User: What chemical problem does this site on the MPN domain of UPF0758 protein Clos_1766, from Alkaliphilus oremlandii, pose for an antibody Fv?

Target: KIKGPDDVSNLLMEEMRYLNKEIFNILLLTTKHDIIAIENISVGSLNASIVHPREVFNRAIKRSSSAIILAHNHPSGDPNPSGEDINITKRLIEAGNIIGISVLDHIIIGDGVYFSMKEHKLI

Starting Fv: VH: QVQLVQSGAEVKKPGSSVKVSCKASGYTFTFVQMSWVRQAPGQGLEYLGYILPETGETNYNDKFKGRVTITADKSTSTAYMELSSLRSEDTAVYYCARTEVPSNGEQKEVWGQGTMVTVSS VL: DVVMTQSPLSLPVTLGQPASISCRSSQSVADDFGRNQLYWFQQRPGQSPRRLIYKVSNRDSGVPDRFSGSGSGTDFTLKISRVEAEDVGVYYCMQDLKFPYTFGQGTKLEIK

Backbone model:
């Protein structure tokens, strides 16, 4: 059960902190925030064309998800978001509101540190 | 280390505008909300709005909608709050503040020293 | 808007004695994960506000352990176990769950 960004970090840090490429994953959640699955959406550069609402919500719908959490890593080790990270996230939130599957947060994994967009009030 | 330094006190006539600056140092400016809060003499705190400097996104308290404009200049790490159509009840100390909450680390809430804006005829 | 209501609004206290300030929100301030977005600020005379407590019960860095926060639902409390002269000022609760973010009216703590 996910109760906050620390839980996501604890789950994903060791798998994602050492990667030399950007990996974009989604955590698919029940209404009680239990994890249904963790699915990879892209490997390599993060951009709006690759991380598209169609791809993300196709996975979420197929798993009957109530909500999702976005997660990706920065190979540099610096978890601070780019403008593109923020824009992609807001677009996915918009789509999720229409589809009825909430995007609860976007977690960026660095080298032993993370950044939660929800905690920083970016979303 | 982290500091928010505001522009100096201002005396303004009703109907005019004021623009208060808030310069950030010792911190990464662009992806941290910059908030503006005011306090009329002898009164409590009142939230005006915020800007996210990275995207320029703003949100304004409806009480001030149409009169408040918040902007940011990333190259100088400076945020600005402009309040137009000033009235005597706008007399207050205006603060900028970082409202971020620590998640796993180190980001502290920091307030500017405040800027007294006096509106009198 | 979420209304934050503090009591008392004036709190005279003898040095060394405990103090307690209540804050009630007009609606839930819990986020999607059930974490209450409730904060306590101190404003000493002539100074900018300073956050003491974030998310109900967590002390900010440099805040003495005589300050503690608690609460659930819509009812929250700030306690000072032993009031010191430097604690004089106005205390505000605040929520940042729903915009506009709102403060309580303030509680003025004074030494008798």
């Amino acid at each position: 059960k996910i109760k906050g960004p620390d839980d996501v970090s604890n789950l994903l840090m060791e798998e994602m902190r050492y990667l030399n490429k950007e990996i974009f994953n989604i955590l698919l959640l029940t209404t009680k925030h239990d994890i249904i699955a963790i699915e990879n959406i892209s490997v390599g550069s993060l951009n709006a064309s690759i991380v598209h609402p169609r791809e993300v919500f196709n996975r979420a719908i197929k798993r009957s998800s109530s909500a999702i959490i976005l997660a990706h890593n920065h190979p540099s080790g610096d978890p601070n978001p780019s403008g593109e990270d923020i824009n992609i996230t807001k677009r996915l939130i918009e789509a999720g509101n229409i589809i009825g599957i909430s995007v609860l947060d976007h977690i960026i994994i660095g080298d032993g540190v993370y950044f939660s967009m929800k905690e920083h009030k970016l979303i | 280390q982290v500091q928010l330094v505001q522009s100096g006190a201002e005396v303004k006539k009703p109907g005019s505008s004021v623009k208060v600056s808030c310069k950030a140092s010792g911190y990464t400016f662009t992806f941290v909300q910059m908030s503006w809060v005011r306090q009329a003499p002898g009164q409590g705190l009142e939230y005006l709005g915020y800007i996210l400097p990275e995207t320029g996104e703003t949100n304004y308290n409806d009480k001030f909608k149409g009169r408040v404009t918040i902007t940011a200049d990333k190259s100088t790490s400076t945020a600005y709050m402009e309040l137009s159509s000033l009235r005597s009840e706008d007399t207050a100390v205006y603060y900028c503040a970082r409202t971020e909450v620590p998640s796993n680390g180190e980001q502290k809430e920091v307030w500017g020293q405040g800027t007294m804006v006096t509106v009198s005829s | 808007d979420v209304v934050m209501t503090q009591s008392p609004l004036s709190l005279p206290v003898t040095l060394g004695q405990p103090a307690s300030i209540s804050c009630r929100s007009s609606q839930s301030v819990a986020d999607d994960f059930g974490r209450n977005q409730l904060y306590w600020f101190q404003q000493r005379p002539g100074q900018s506000p300073r956050r003491l407590i974030y998310k109900v019960s967590n002390r900010d860095s440099g805040v003495p352990d005589r300050f503690s926060g608690s609460g659930s639902g819509t009812d929250f409390t700030l306690k000072i176990s032993r009031v010191e002269a430097e604690d004089v000022g106005v205390y505000y609760c605040m929520q940042d769950l729903k915009f506009p973010y709102t403060f309580g009216q303030g509680t003025k703590l004074e030494i008798k």

Reply: The site mixes hydrophobic side chains with charged and polar groups, so a binder must cover greasy surface without burying unpaired charges. Every variant's structure and binding change is computed rather than measured.

Binder residues carry HC or LC for heavy or light chain, and unprefixed residues are the target's. Numbering is sequential along each chain. The baseline is the best design so far.

User: Would HC T55V hurt how this binder sticks?

Reply: No, it is predicted to help, and it becomes the baseline. In CDR-H2, threonine rests against target I86, while the similarly sized, nonpolar valine only grazes it, which doesn't explain the gain. Elsewhere, HC V101 picks up E119 and H120, while LC D32 and LC D96 lose some packing.

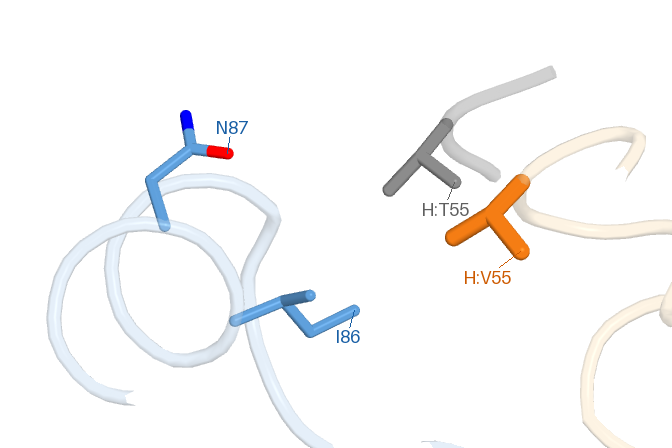
HC T55V near target I86 and N87, with the old side chain gray, the new one orange and target residues blue. Dashes in these pictures mark polar contacts in a single prediction; the description keeps to bonds found in a majority of the models.

User: Is it correct that HC F31D/V101N outperforms the baseline?

Reply: No, predicted performance is on par, so the baseline stays. In CDR-H1, phenylalanine lies against target N80, P81 and F115. Aspartate keeps only N80 but hydrogen-bonds to it, perhaps offsetting the lost packing. In CDR-H3, asparagine only brushes E119 and H120, where valine sits snugly.

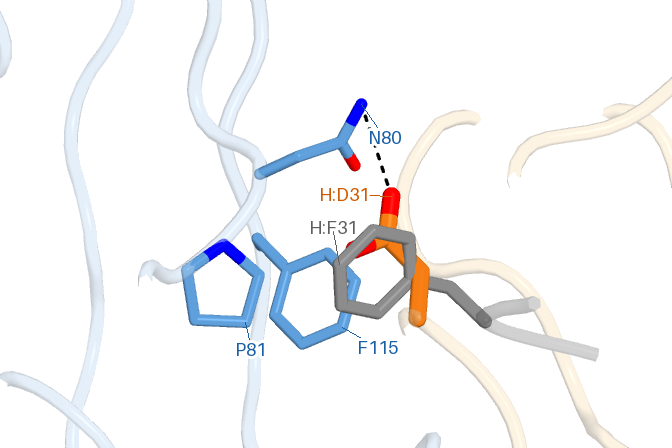
HC F31D with target N80, P81 and F115.

User: Would LC F33E/Y101D strengthen the grip?

Reply: No, the predicted grip is far weaker, and both swaps are dropped. The CDR-L1 phenylalanine nestles among target I2, K3, G4, H33, I69 and L104, while the CDR-L3 tyrosine just reaches K121. The variant cannot be placed reliably, so its contacts are unknown. A carboxylate plausibly suits that largely hydrophobic patch poorly, but neither swap is tested alone.

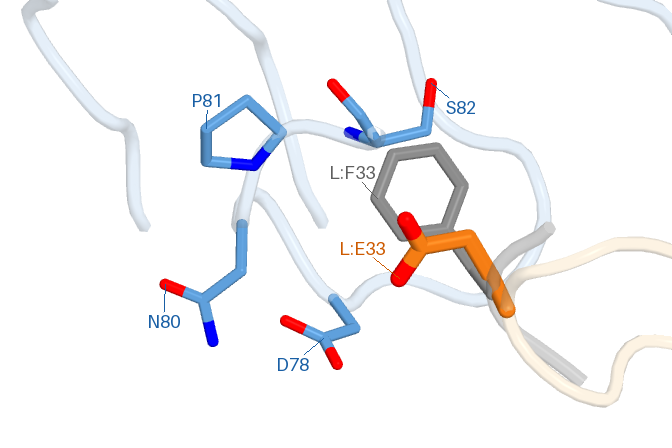
LC F33E, with the old binder laid onto the new pose, beside target D78, N80, P81 and S82.

User: Would you keep HC E57D/E109I or drop it?

Reply: Either way, predicted binding hardly shifts, so the baseline stands. The shorter aspartate preserves the CDR-H2 salt bridge to target K90, suggesting that either acid can reach. HC position 109, in CDR-H3, has no lasting target contact with either side chain.

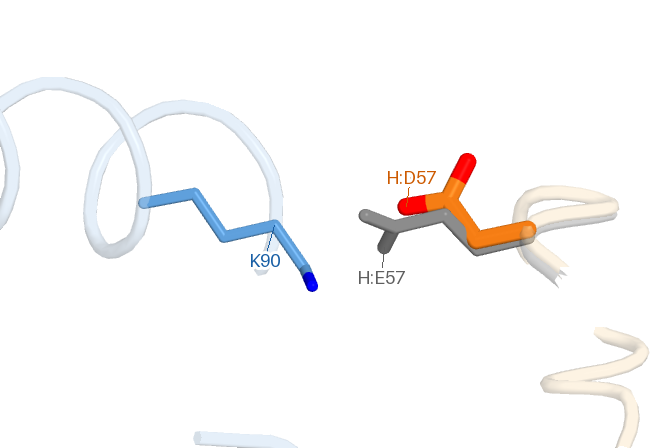
HC E57D and target K90, with the old binder laid onto the new pose.

User: My colleague thinks HC V32P/S103G binds more poorly than the baseline. Is that true?

Reply: No, it is predicted to bind more strongly, and both swaps carry forward. The CDR-H1 proline lightly touches target H120, whereas valine has no stable contact. In CDR-H3, serine's packing against V113 and Y114 gives way to a backbone-to-backbone hydrogen bond between glycine and Y114. Glycine may let the loop approach that strand, and proline may stiffen its own loop, but their contributions can't be separated.

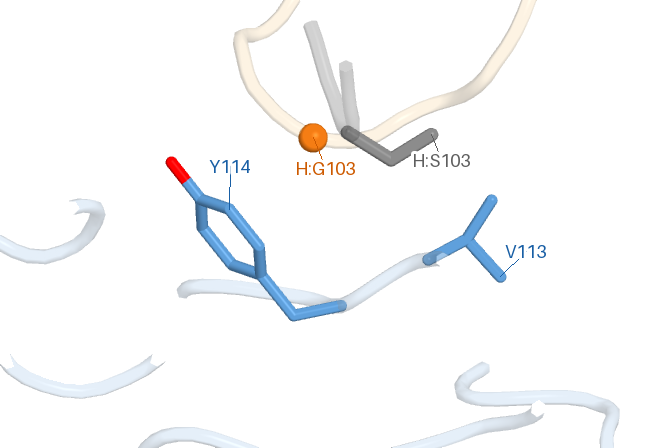
HC S103G with target V113 and Y114.

User: Would HC F29A/Q107E hurt binding?

Reply: Yes, it's predicted to hurt, so the baseline is unchanged. Neither original residue steadily contacts the target. The CDR-H1 alanine now grazes N80, and the CDR-H3 glutamate sits near the like-charged E119. The pose shifts: HC F31 loses N80, P81 and F115, while HC T30 gains a hydrogen bond to N80. That rearrangement may be the cost, though neither swap alone can be blamed.

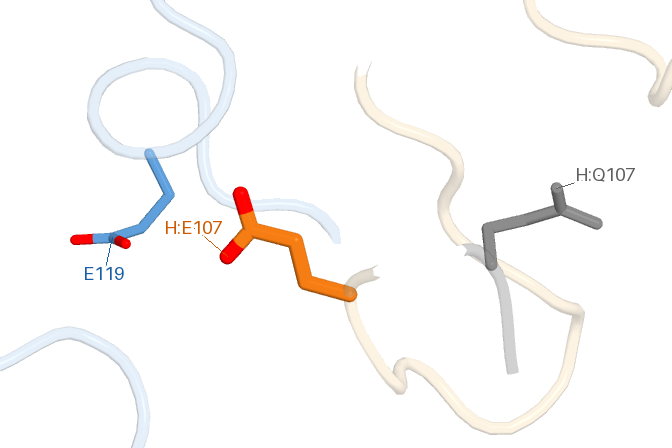
HC Q107E and target E119, with the old binder laid onto the new pose.

User: Is it fair to say HC Q107E/LC K98H outperforms the baseline?

Reply: No, it is computed to be on par and isn't adopted. Neither position, in CDR-H3 and CDR-L3 respectively, holds the target before or after. Elsewhere, the salt bridge from HC E57 to K90 disappears, while HC N104 gains a backbone hydrogen bond with Y114, possibly an even trade.

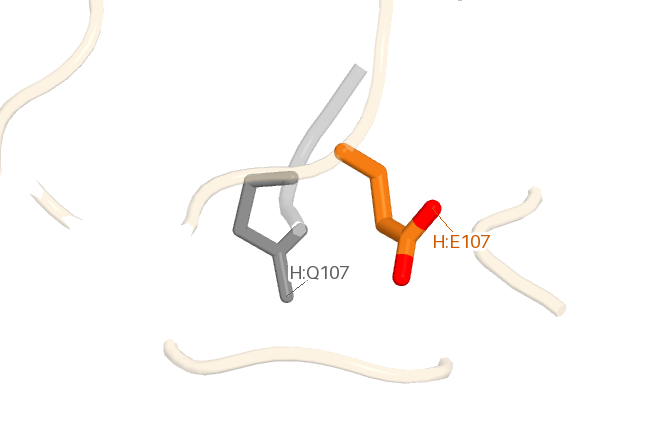
HC Q107E, with no target residue close enough to draw.

User: Would HC Q33P/LC Y101F tighten the grip?

Reply: No, predicted binding stays roughly where it is, and so does the baseline. The CDR-H1 proline presses against target H120 and K121, where glutamine only skims K121. Either aromatic ring at LC position 101 barely reaches K121. Losing the salt bridge from LC R35 to E119 may cancel the added packing.

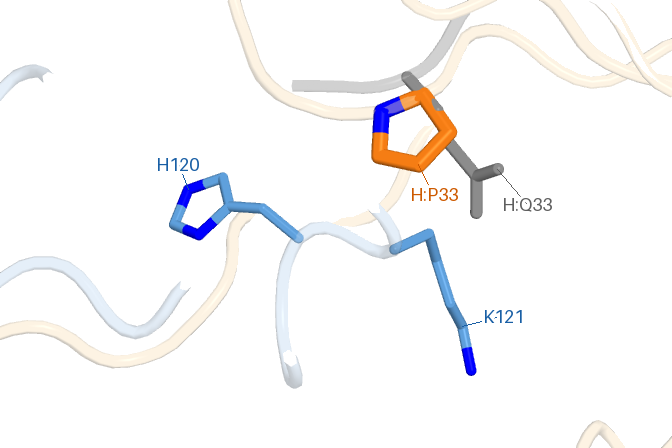
HC Q33P with target H120 and K121.

User: Should I keep or drop HC F29A/Q33M?

Reply: Keep it; predicted binding improves, making this the baseline. Neither residue at HC position 29 has a steady target contact. Methionine lies against K121 more fully than glutamine does, and its flexible, nonpolar chain may suit lysine's hydrocarbon stem. HC F31 also gains packing with H120, and the HC V101 backbone hydrogen-bonds to that histidine. The credit belongs to the pair.

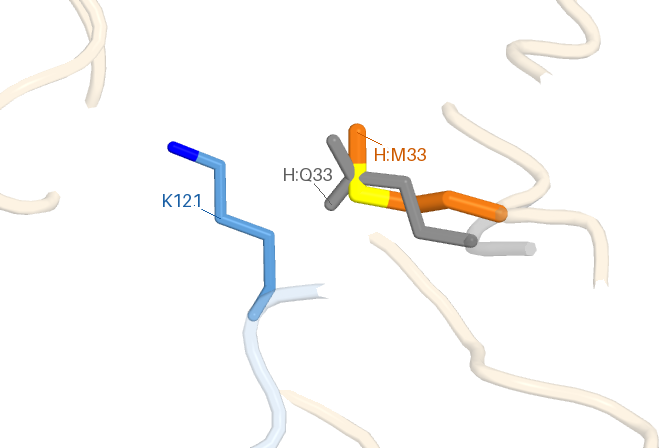
HC Q33M with target K121.

User: My colleague expects HC E57D/V101Q to bind more poorly. Do you agree?

Reply: No, modelled binding is comparable, and the baseline holds. Aspartate again pairs with target K90. Glutamine retains valine's backbone hydrogen bond to H120 and trades packing there for packing against E119, plus a hydrogen bond to its backbone. Meanwhile, HC M33 loses K121 and LC F33 exchanges L104 for P5, so gains and losses may balance.

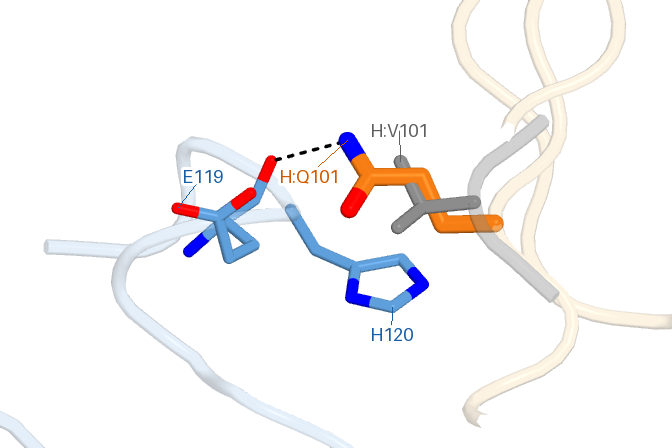
HC V101Q with target E119 and H120.

User: Would HC V55W/G103H hurt how it sticks?

Reply: Probably, according to the prediction, so it is set aside. Valine only brushes target I86 and L122, while tryptophan covers both, adds P81 and F115, and hydrogen-bonds to the P81 backbone. Glycine just touches Y114 in this baseline, while histidine bonds to its backbone and meets P79 and V113. However, HC F31 loses P81, F115 and H120, so the added bulk may displace existing contacts.

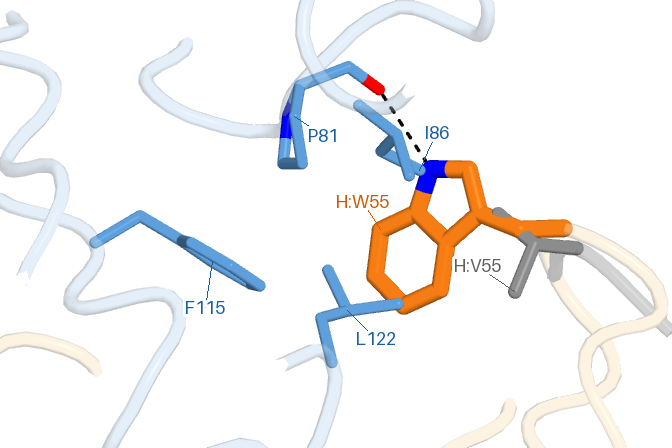
HC V55W with target P81, I86, F115 and L122.

User: Is it correct that HC E57D/LC N36D outperforms the baseline?

Reply: Yes, it is predicted to, and both swaps carry forward. The salt bridge to target K90 persists, and LC position 36, in CDR-L1, has no stable target contact as either residue. HC V55 gains packing against L122, but contacts at the swapped positions don't explain the improvement.

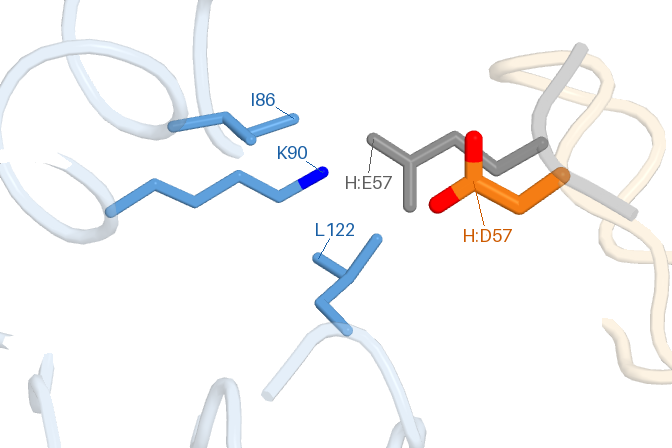
HC E57D with target I86, K90 and L122.

User: Would HC M33Q/P102L strengthen the hold?

Reply: No, expected binding is about level, so neither swap is kept. Methionine and glutamine both only skim target K121 here, which cautions against treating methionine as essential. In CDR-H3, proline's glancing contact with V113 becomes an equally light one between leucine and Y114.

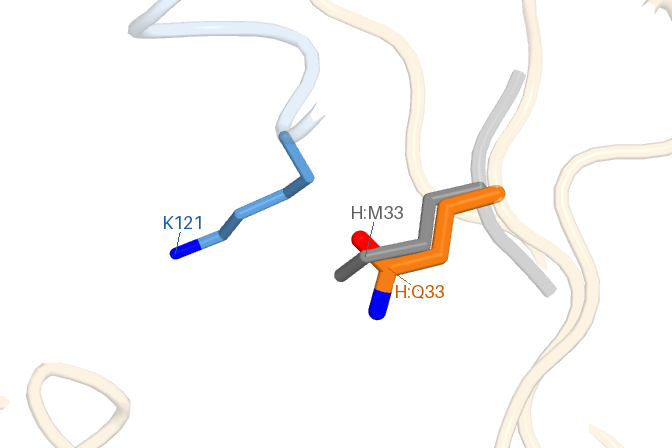
HC M33Q with target K121.

User: Would you keep HC M33L/L52Y?

Reply: Drop it; predicted binding suffers badly. Leucine at HC position 33 loses methionine's faint contact with target K121. In CDR-H2, the original leucine sits against K121 and L122, while tyrosine keeps L122 and hydrogen-bonds to the H120 backbone. HC F31 and HC V55 both lose L122, and HC G103 loses its bond with Y114. The larger ring may disturb the surrounding fit, though its effect isn't isolated.

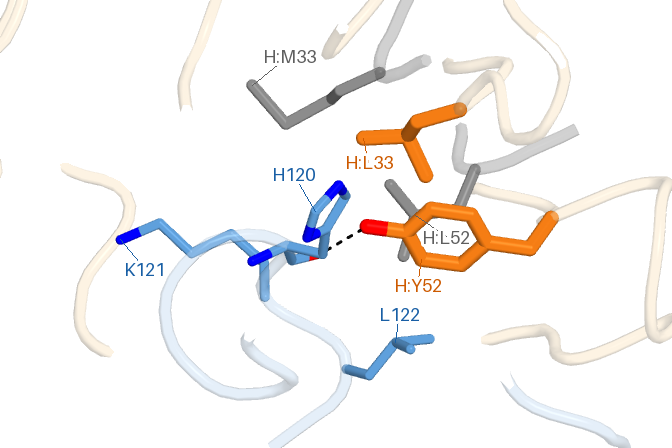
HC M33L/L52Y with target H120, K121 and L122.

User: Is HC G103Y a poorer binder than the baseline, as my colleague thinks?

Reply: Yes, the prediction agrees with your colleague, so glycine stays. Tyrosine lies against target P79 and V113 and hydrogen-bonds to N80, but glycine's backbone bond with Y114 is gone. HC T30 also loses its bond to N80, HC L52 loses K121 and HC V55 loses L122. This single swap suggests that a bulky ring here costs more than its new contacts return.

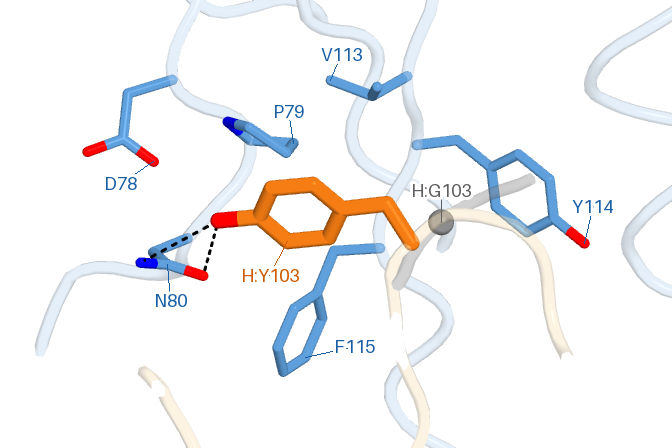
HC G103Y with target D78, P79, N80, V113, Y114 and F115.

User: Which design comes out best?

Reply: The one carrying HC F29A/V32P/Q33M/T55V/E57D/S103G and LC N36D. It is predicted to bind far better than the start, with a confidently modelled interface.

Final Fv: VH: QVQLVQSGAEVKKPGSSVKVSCKASGYTATFPMMSWVRQAPGQGLEYLGYILPEVGDTNYNDKFKGRVTITADKSTSTAYMELSSLRSEDTAVYYCARTEVPGNGEQKEVWGQGTMVTVSS VL: DVVMTQSPLSLPVTLGQPASISCRSSQSVADDFGRDQLYWFQQRPGQSPRRLIYKVSNRDSGVPDRFSGSGSGTDFTLKISRVEAEDVGVYYCMQDLKFPYTFGQGTKLEIK

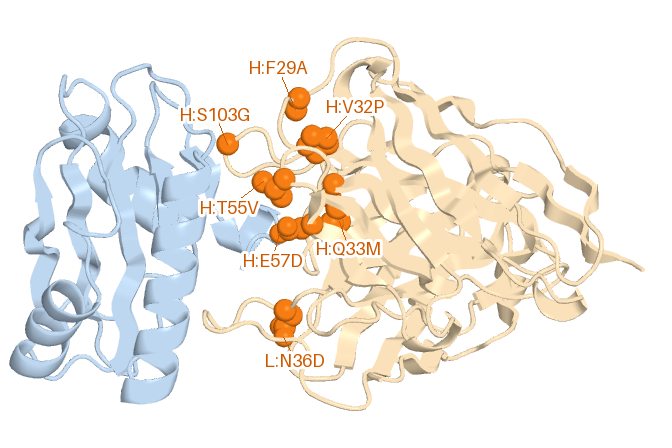
The whole final complex, with the target pale blue, the binder pale orange and side chains that differ from the start as orange spheres.

User: What does this target want from a binder?

Reply: The predictions favor hydrophobic packing supported by paired charges. Aromatic LC F33 covers the patch around target I2, I69 and L104. HC F31 meets N80, P81, F115 and L122, although aspartate is tolerated there in one paired variant. Modest aliphatic side chains at HC L52, HC V55 and HC V101 fit the stretch from H120 to L122, with the last also accepting polar amides.

Acids at HC position 57 and LC D96 pair with K90 and K121, and basic LC K55 pairs with E119. HC T30 hydrogen-bonds to N80, and glycine at HC position 103 pairs backbones with Y114.

The predictions disfavor a bulky ring at HC position 103. On evidence from paired swaps only, they also argue against acids at LC positions 33 and 101 together, and against large aromatics at HC position 52 and, less certainly, HC position 55.